Substitutions in a minibinder against the leucine-responsive regulatory protein

Target sequence: MRPSLAISDTLDTFDIQILRELRQNGRISIQDLSERIGLSATPAARRLRHLEDRGIVTGYCALIDEVKLGYEVSVFVSVQLDKQIDVTLDQFEAAIQAFPEVVDCWLMTGNRDYLLRVATTGLAAFETFLTGKLTKVPGVANIESSIPLRRVKSGVARTP

Starting binder sequence: VKVTAEPRGDELGPIISYKKGDSDESLKAQILIMGEFVGLNPRDKEEIERRMEELARKYTSEDFKRALRSFKESYEEMIKELEQ

Predicted complex (target, then binder):
Amino acid sequence: MRPSLAISDTLDTFDIQILRELRQNGRISIQDLSERIGLSATPAARRLRHLEDRGIVTGYCALIDEVKLGYEVSVFVSVQLDKQIDVTLDQFEAAIQAFPEVVDCWLMTGNRDYLLRVATTGLAAFETFLTGKLTKVPGVANIESSIPLRRVKSGVARTP
Amino acid sequence: VKVTAEPRGDELGPIISYKKGDSDESLKAQILIMGEFVGLNPRDKEEIERRMEELARKYTSEDFKRALRSFKESYEEMIKELEQ
């Protein structure tokens, strides 16, 4: 039996509205937040603190424009490792932690092992990353790369 | 060595495939081809073919020739399907 209803049973309409507002603006003031959700500042602040204490709000980060920083190439890279022991997975994951070019990395189900998002200054830098770093990680057997043509939808997290 | 041409509306989306054992030169060729053709209109056959000819004249290595041939074959298959 899964406790799939536990979070929705403990979040009321105000909590959900707070999460929606934070998804749009993590720097929203308590005054603005309280006005938008229809509470005074004290109960709004208390509810937000409770969402943070429960780990539903895990933190706050800036959204940063990679292109304006010169990271103009974004590539999704699928990696398949050779069919080897668990040590190969640990070695790959440890190597990925050291690569600043790798923004995201997921262990995947299906016919690929990992999916990476790689951000570099250009295709020459992407080439250097692949030939000098990624393909040199022990166990890497196959790589498939594709460039996103447009980011059609962007968001940070799904909220109720 | 496989460089696949895939359409996304009016934009060309090349895909690179690299296997362990392929040379660094093969990977460099694939990346160069991807960069040359990504986002171009696949129905602009004259421009696509002109760029392929320019690359073929500029880059003569066997790795590059193989990658370009792979891309050309994939493109020709893709455009037939688009025109059906």

All structures and outcomes here were computed, with each effect inferred by comparing predicted interfaces, and none was measured.

The first variant combined I16Q and K20R. In the binder's second strand, I16 lay against target S145 and shared a backbone hydrogen bond with it, and K20, in the following loop, did the same with target A141. Predicted affinity stayed level with the starting design, which remained the incumbent. Both backbone bonds persisted. Q16 added a hydrogen bond to target S145, while R20 formed a salt bridge with target D82 and hydrogen bonds to the backbone of target G139 and V140. Such polar contacts may barely repay the cost of displacing water.

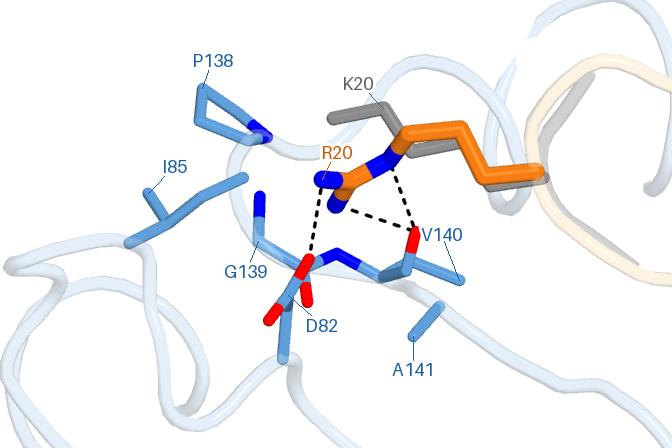
K20R, with the old side chain in gray, the new one in orange and target residues, including D82, G139, V140 and A141, in blue. Throughout, dashed lines are the polar contacts of just the one model drawn; the discussion ignores those that don't recur across predictions.

Next came I31P, in the binder's first helix, where I31 rested against target L123 and E127. Predicted affinity fell far below the incumbent's. The variant could not be placed reliably on the target, so its contacts were unknown. Proline lacks the backbone NH needed within a helix and probably distorted this part of the binding face.

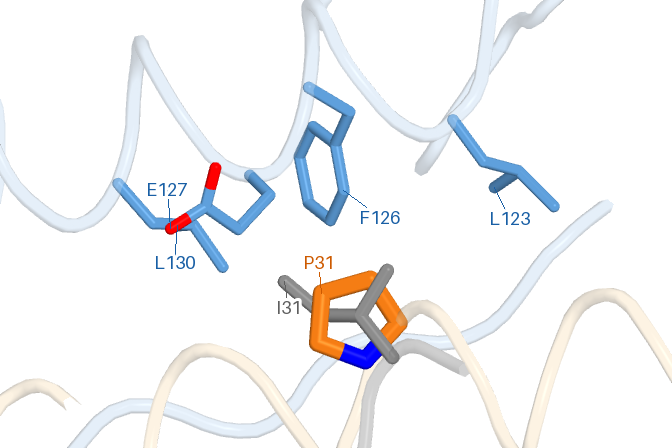
I31P with target L123, F126, E127 and L130.

K28R and I31V were tried together in the same helix. K28 formed a salt bridge with target E127, and I31 touched target L123 and E127. The computed call was better, and this variant became the incumbent. R28 preserved the salt bridge, and V31 kept the old contacts while adding target F126. The shorter side chain may have let the helix settle closer, or arginine may have paired better with the glutamate. Neither substitution was tested alone.

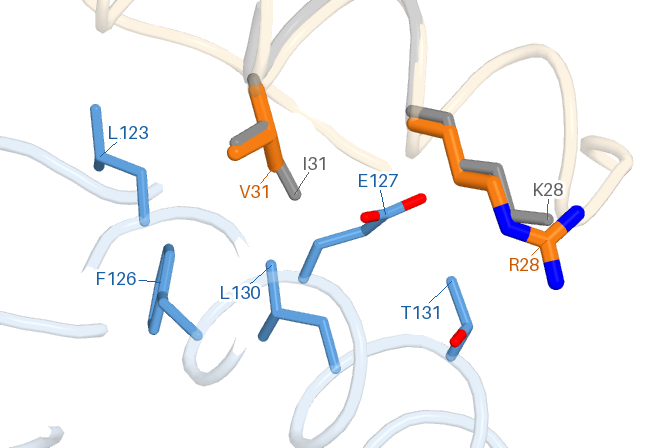
K28R and I31V with target L123, F126, E127, L130 and T131.

The next variant paired L12F, in the second strand, with G35K, in the first helix. Binder L12 only grazed target L149, as G35 did target L123. Modelled binding trailed that of the incumbent. F12 had no consistent target contact. K35 lay against target L123, but binder V31 and M34 both lost target F126, and binder I16 no longer nestled against target S145. A long side chain in place of glycine may have propped the helix away, although F12 could also have contributed.

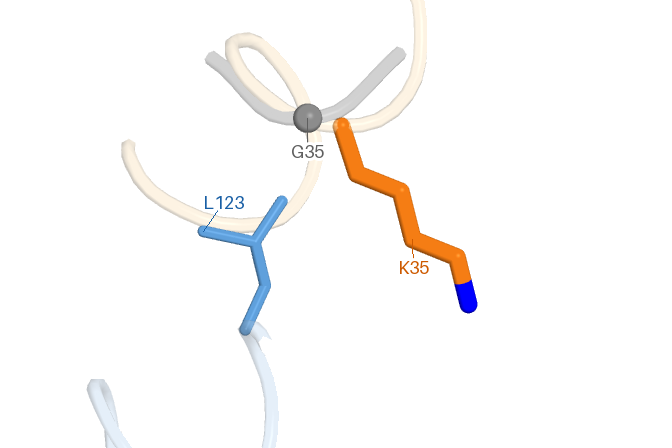
G35K with target L123.

P14V changed a second-strand residue that just brushed target S145. It was a predicted gain for binding and joined the incumbent. V14 made only glancing contact with target S145 and S146, which hardly explained the result. Valine favors strands and restores a backbone NH, so it may have steadied the strand that pairs with the target.

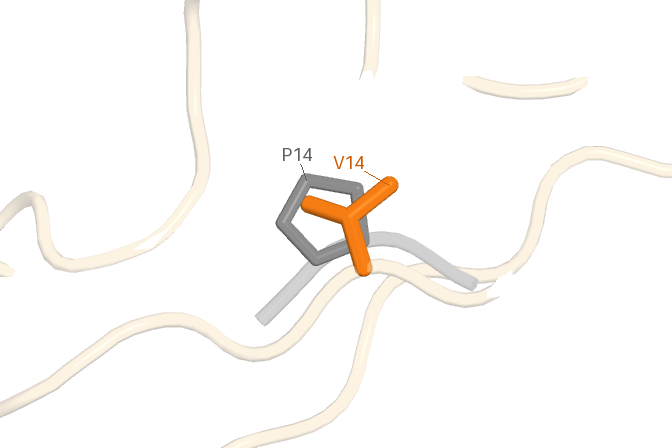
P14V, with no target residue close enough to be drawn.

K20Q replaced the loop lysine that touched target A141 and bonded to its backbone. The computed effect was neutral for binding, and K20 was retained. Q20 made the same contacts, suggesting that a positive charge was unnecessary here.

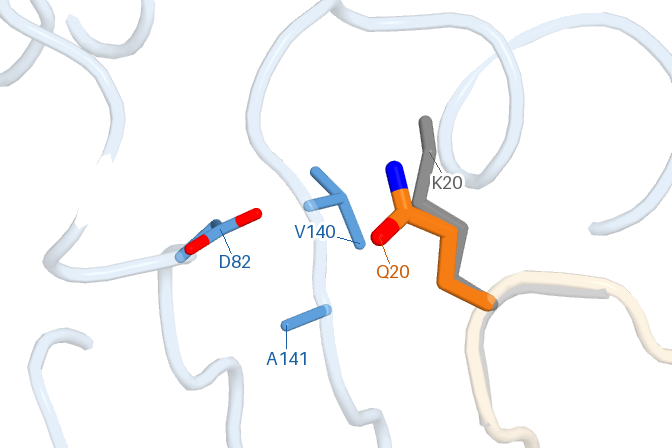
K20Q with target D82, V140 and A141.

G39S altered the loop after the binder's first helix, where G39 lightly touched target L149. The variant's predicted affinity sank far below the incumbent's. S39 touched that leucine just as lightly, but salt bridges elsewhere disappeared, between binder E11 and target R150 and between binder D24 and target K136. Glycine allows backbone angles that are strained for other residues, so serine may have reshaped the loop and shifted the binder's seating.

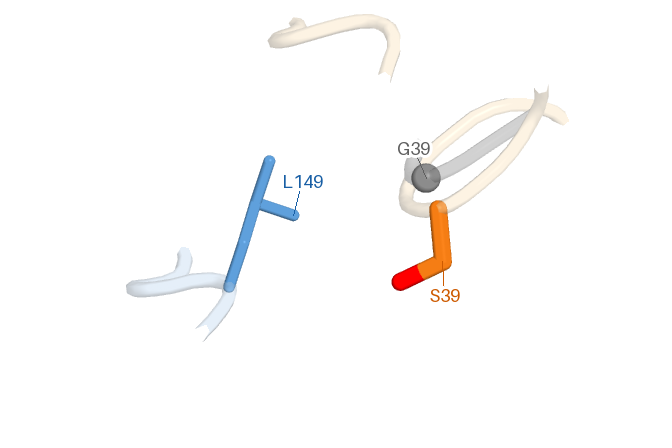
G39S with target L149.

L27F enlarged a first-helix residue that sat against target L130 and T131. Modelled affinity decreased relative to the incumbent. F27 kept both neighbors and also reached target T135, so lost contacts did not explain the decline. A rigid ring may have fitted this space less comfortably than leucine.

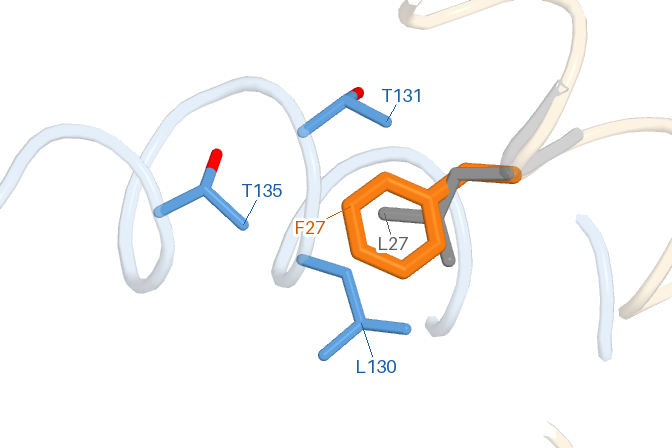
L27F with target L130, T131 and T135.

E11L was combined with K20F. In the second strand, binder E11 touched target L149 and formed a salt bridge with target R150, while binder K20 adjoined target A141. The prediction showed no real difference, and the incumbent stood. L11 kept the contact with target L149 but gave up the salt bridge, and F20 preserved the contact and backbone bond with target A141. That salt bridge appeared dispensable, unless the added hydrophobic surface made up for it.

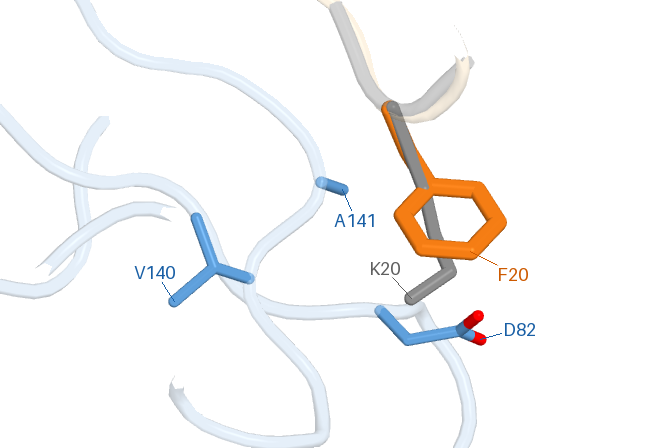
K20F with target D82, V140 and A141.

R8F and L12H followed. Binder R8, in the first strand, leaned against target L149, which binder L12 only skimmed. Predicted binding fell well short of the incumbent's. F8 still lay against that leucine and H12 still skimmed it, so the contacts offered no explanation. The rings may have disturbed the binder's own sheet, but the two effects could not be separated.

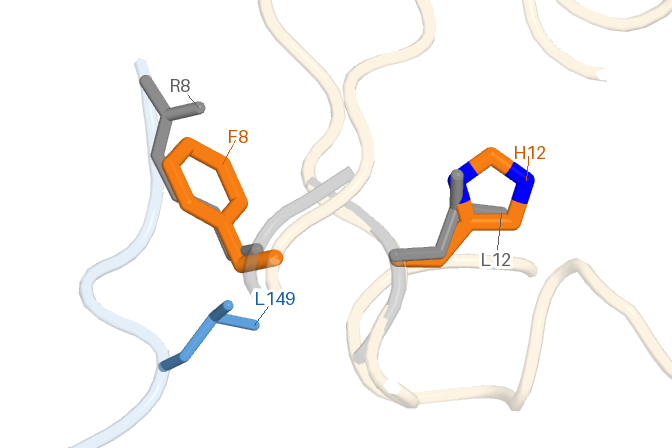
R8F and L12H with target L149.

M34R changed a first-helix methionine that lay against target F126 and I147. It was a large predicted loss for binding. No dependable bound arrangement emerged. Arginine would probably have buried a charge among hydrophobic side chains, where flexible, nonpolar methionine had been well suited.

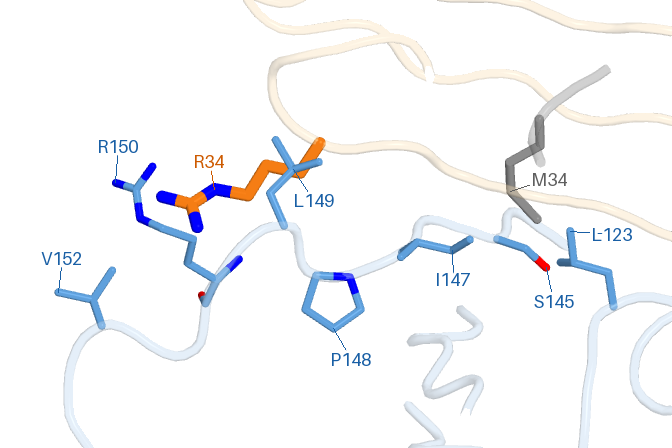
M34R laid onto the earlier design's pose, with target residues including L123, S145, I147 and L149.

Y18F and L27Y were made together. Binder Y18, in the second strand, touched target T135 and I143 and shared a backbone hydrogen bond with the latter, and binder L27 touched target L130 and T131. The computed effect was unfavorable for binding. F18 kept the tyrosine's contacts. Y27 stayed against target L130 and hydrogen-bonded to target S145, but left target T131, and binder V31 lost target F126. Together with L27F, this suggested that a ring at position 27 unsettled the helix, though a cost from Y18F was not excluded.

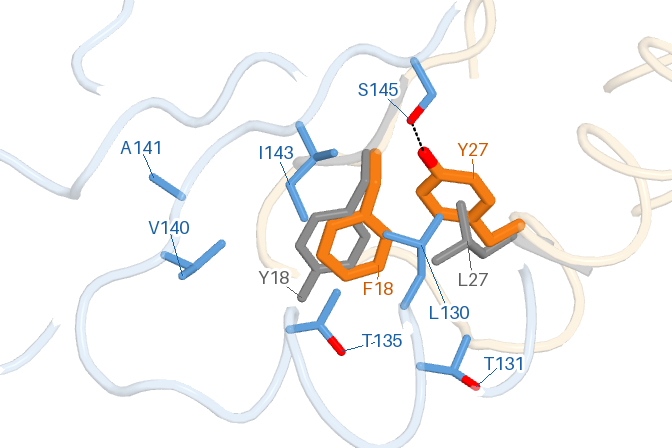
Y18F and L27Y with target residues including L130, T131, T135, I143 and S145.

L12W was tried alone, at the strand position that made marginal contact with target L149. The variant's affinity was predicted to drop below the incumbent's. W12 remained just as marginal, leaving the decline unexplained by contacts. Every variant with a ring here had ranked lower, perhaps because leucine better supported the binder's local structure, but only this one isolated the position.

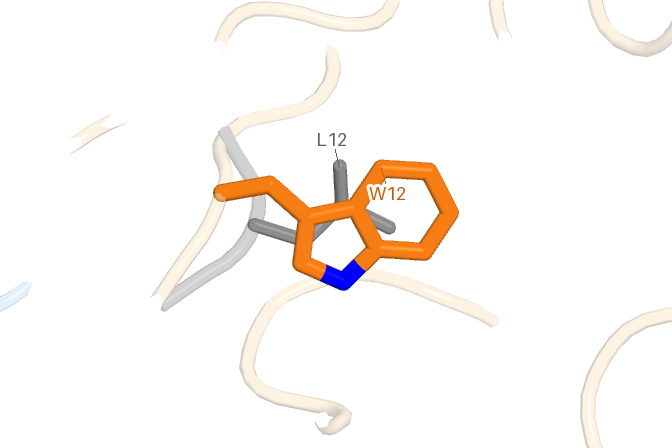
L12W, with no target residue close enough to be drawn.

K19R changed a second-strand residue at the fringe of target A141 and N142. Modelled affinity matched the incumbent's, and K19 was kept. R19 brushed the same residues, as might be expected when one long, positive side chain replaces another at the edge of an interface.

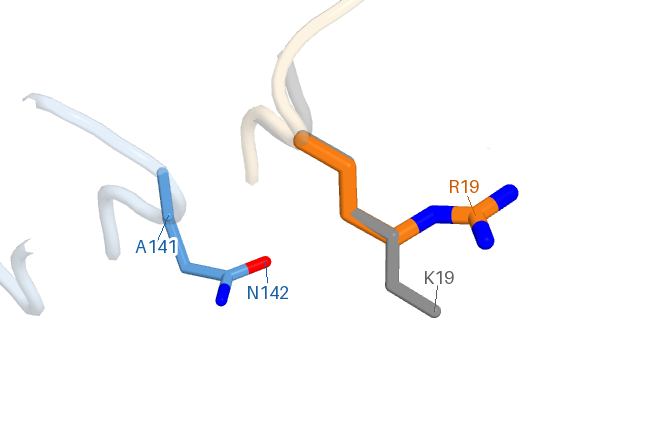
K19R with target A141 and N142.

V38H lay in the loop after the first helix, where binder V38 rested against target I147. The computed call was better, and H38 was carried forward. It retained target I147 and extended to target L149. The longer, flat side chain probably covered more of this hydrophobic stretch while keeping polar atoms available to water.

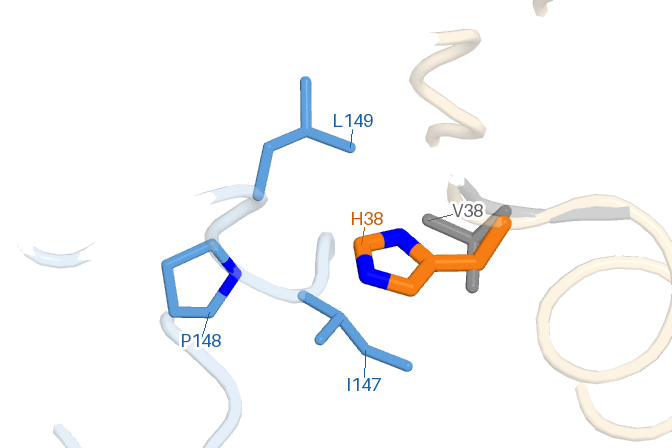
V38H with target I147, P148 and L149.

I16A and Y18E both changed the second strand. Binder I16 lay against target S145, and binder Y18 against target T135 and I143, with backbone bonds to S145 and I143, respectively. Predicted binding lagged far behind the incumbent's. The backbone bonds survived, but both side chains lost their packing. Binder L27 also lost target L130, while binder M34 gained target S145. Strand pairing alone seemed insufficient. Alanine removed bulk and glutamate put a charge near a hydrophobic residue, and either could have been costly.

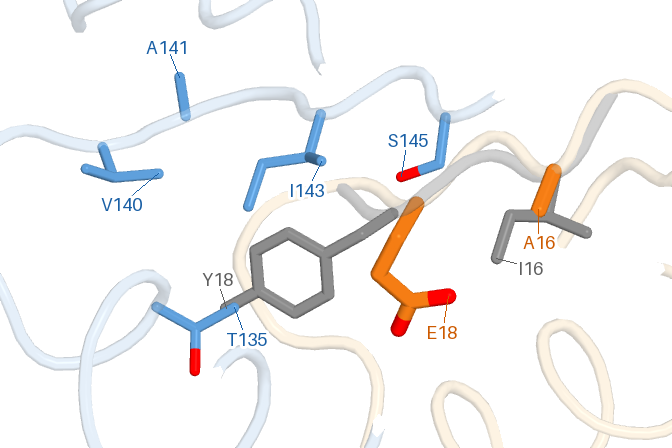
I16A and Y18E with target residues including T135, I143 and S145.

R8Q replaced the first-strand arginine that lay against target L149. It was a predicted loss for binding. Q8 kept that contact, so the cause was not evident at the interface. Arginine's length or charge may have mattered, which would also fit the variant containing R8F.

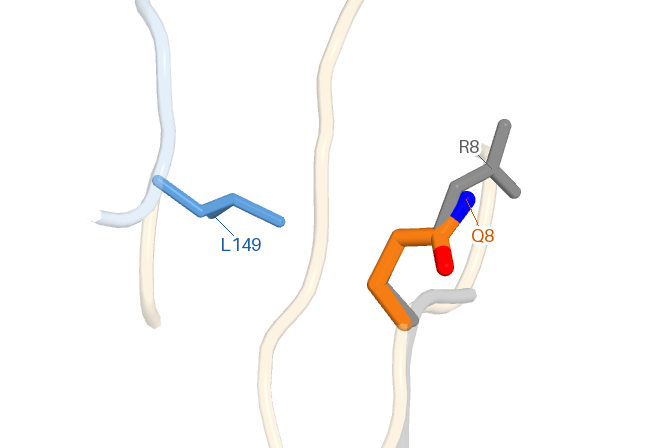
R8Q with target L149.

The best design overall carried P14V, K28R, I31V and V38H. It ranked far above the starting design in predicted binding, and its interface was modelled with confidence.

Final binder sequence: VKVTAEPRGDELGVIISYKKGDSDESLRAQVLIMGEFHGLNPRDKEEIERRMEELARKYTSEDFKRALRSFKESYEEMIKELEQ

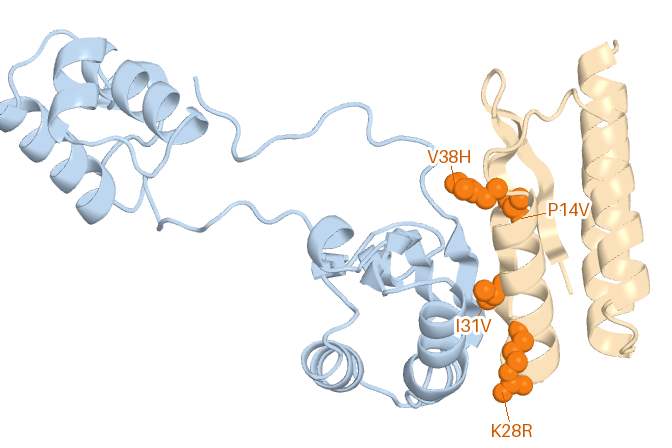
The whole final complex, with the target in pale blue, the binder in pale orange and side chains that differ from the start as orange spheres.

For this target, the predictions favored a binder strand paired through the backbone of positions 16, 18 and 20 with target S145, I143 and A141. They favored side-chain bulk alongside that pairing, supplied by binder I16 and Y18, and valine over proline at position 14. Binder position 20 tolerated varied side chains, position 19 accepted lysine or arginine, and extra polar contacts from the strand and loop brought no evident benefit.

On the binder's helix, they favored nonpolar, nonaromatic L27, V31 and M34 against target L130, L123, F126 and I147, flanked by binder D24 and R28 pairing with target K136 and E127. Around target I147 and L149, they favored binder H38 and R8, with glycine kept at position 39, while the salt bridge from binder E11 seemed optional. They argued against proline at binder position 31, a charge at 34, rings at 12 or 27, and replacing 16 and 18 together with small and acidic residues. Less certainly, they also argued against a long side chain at 35.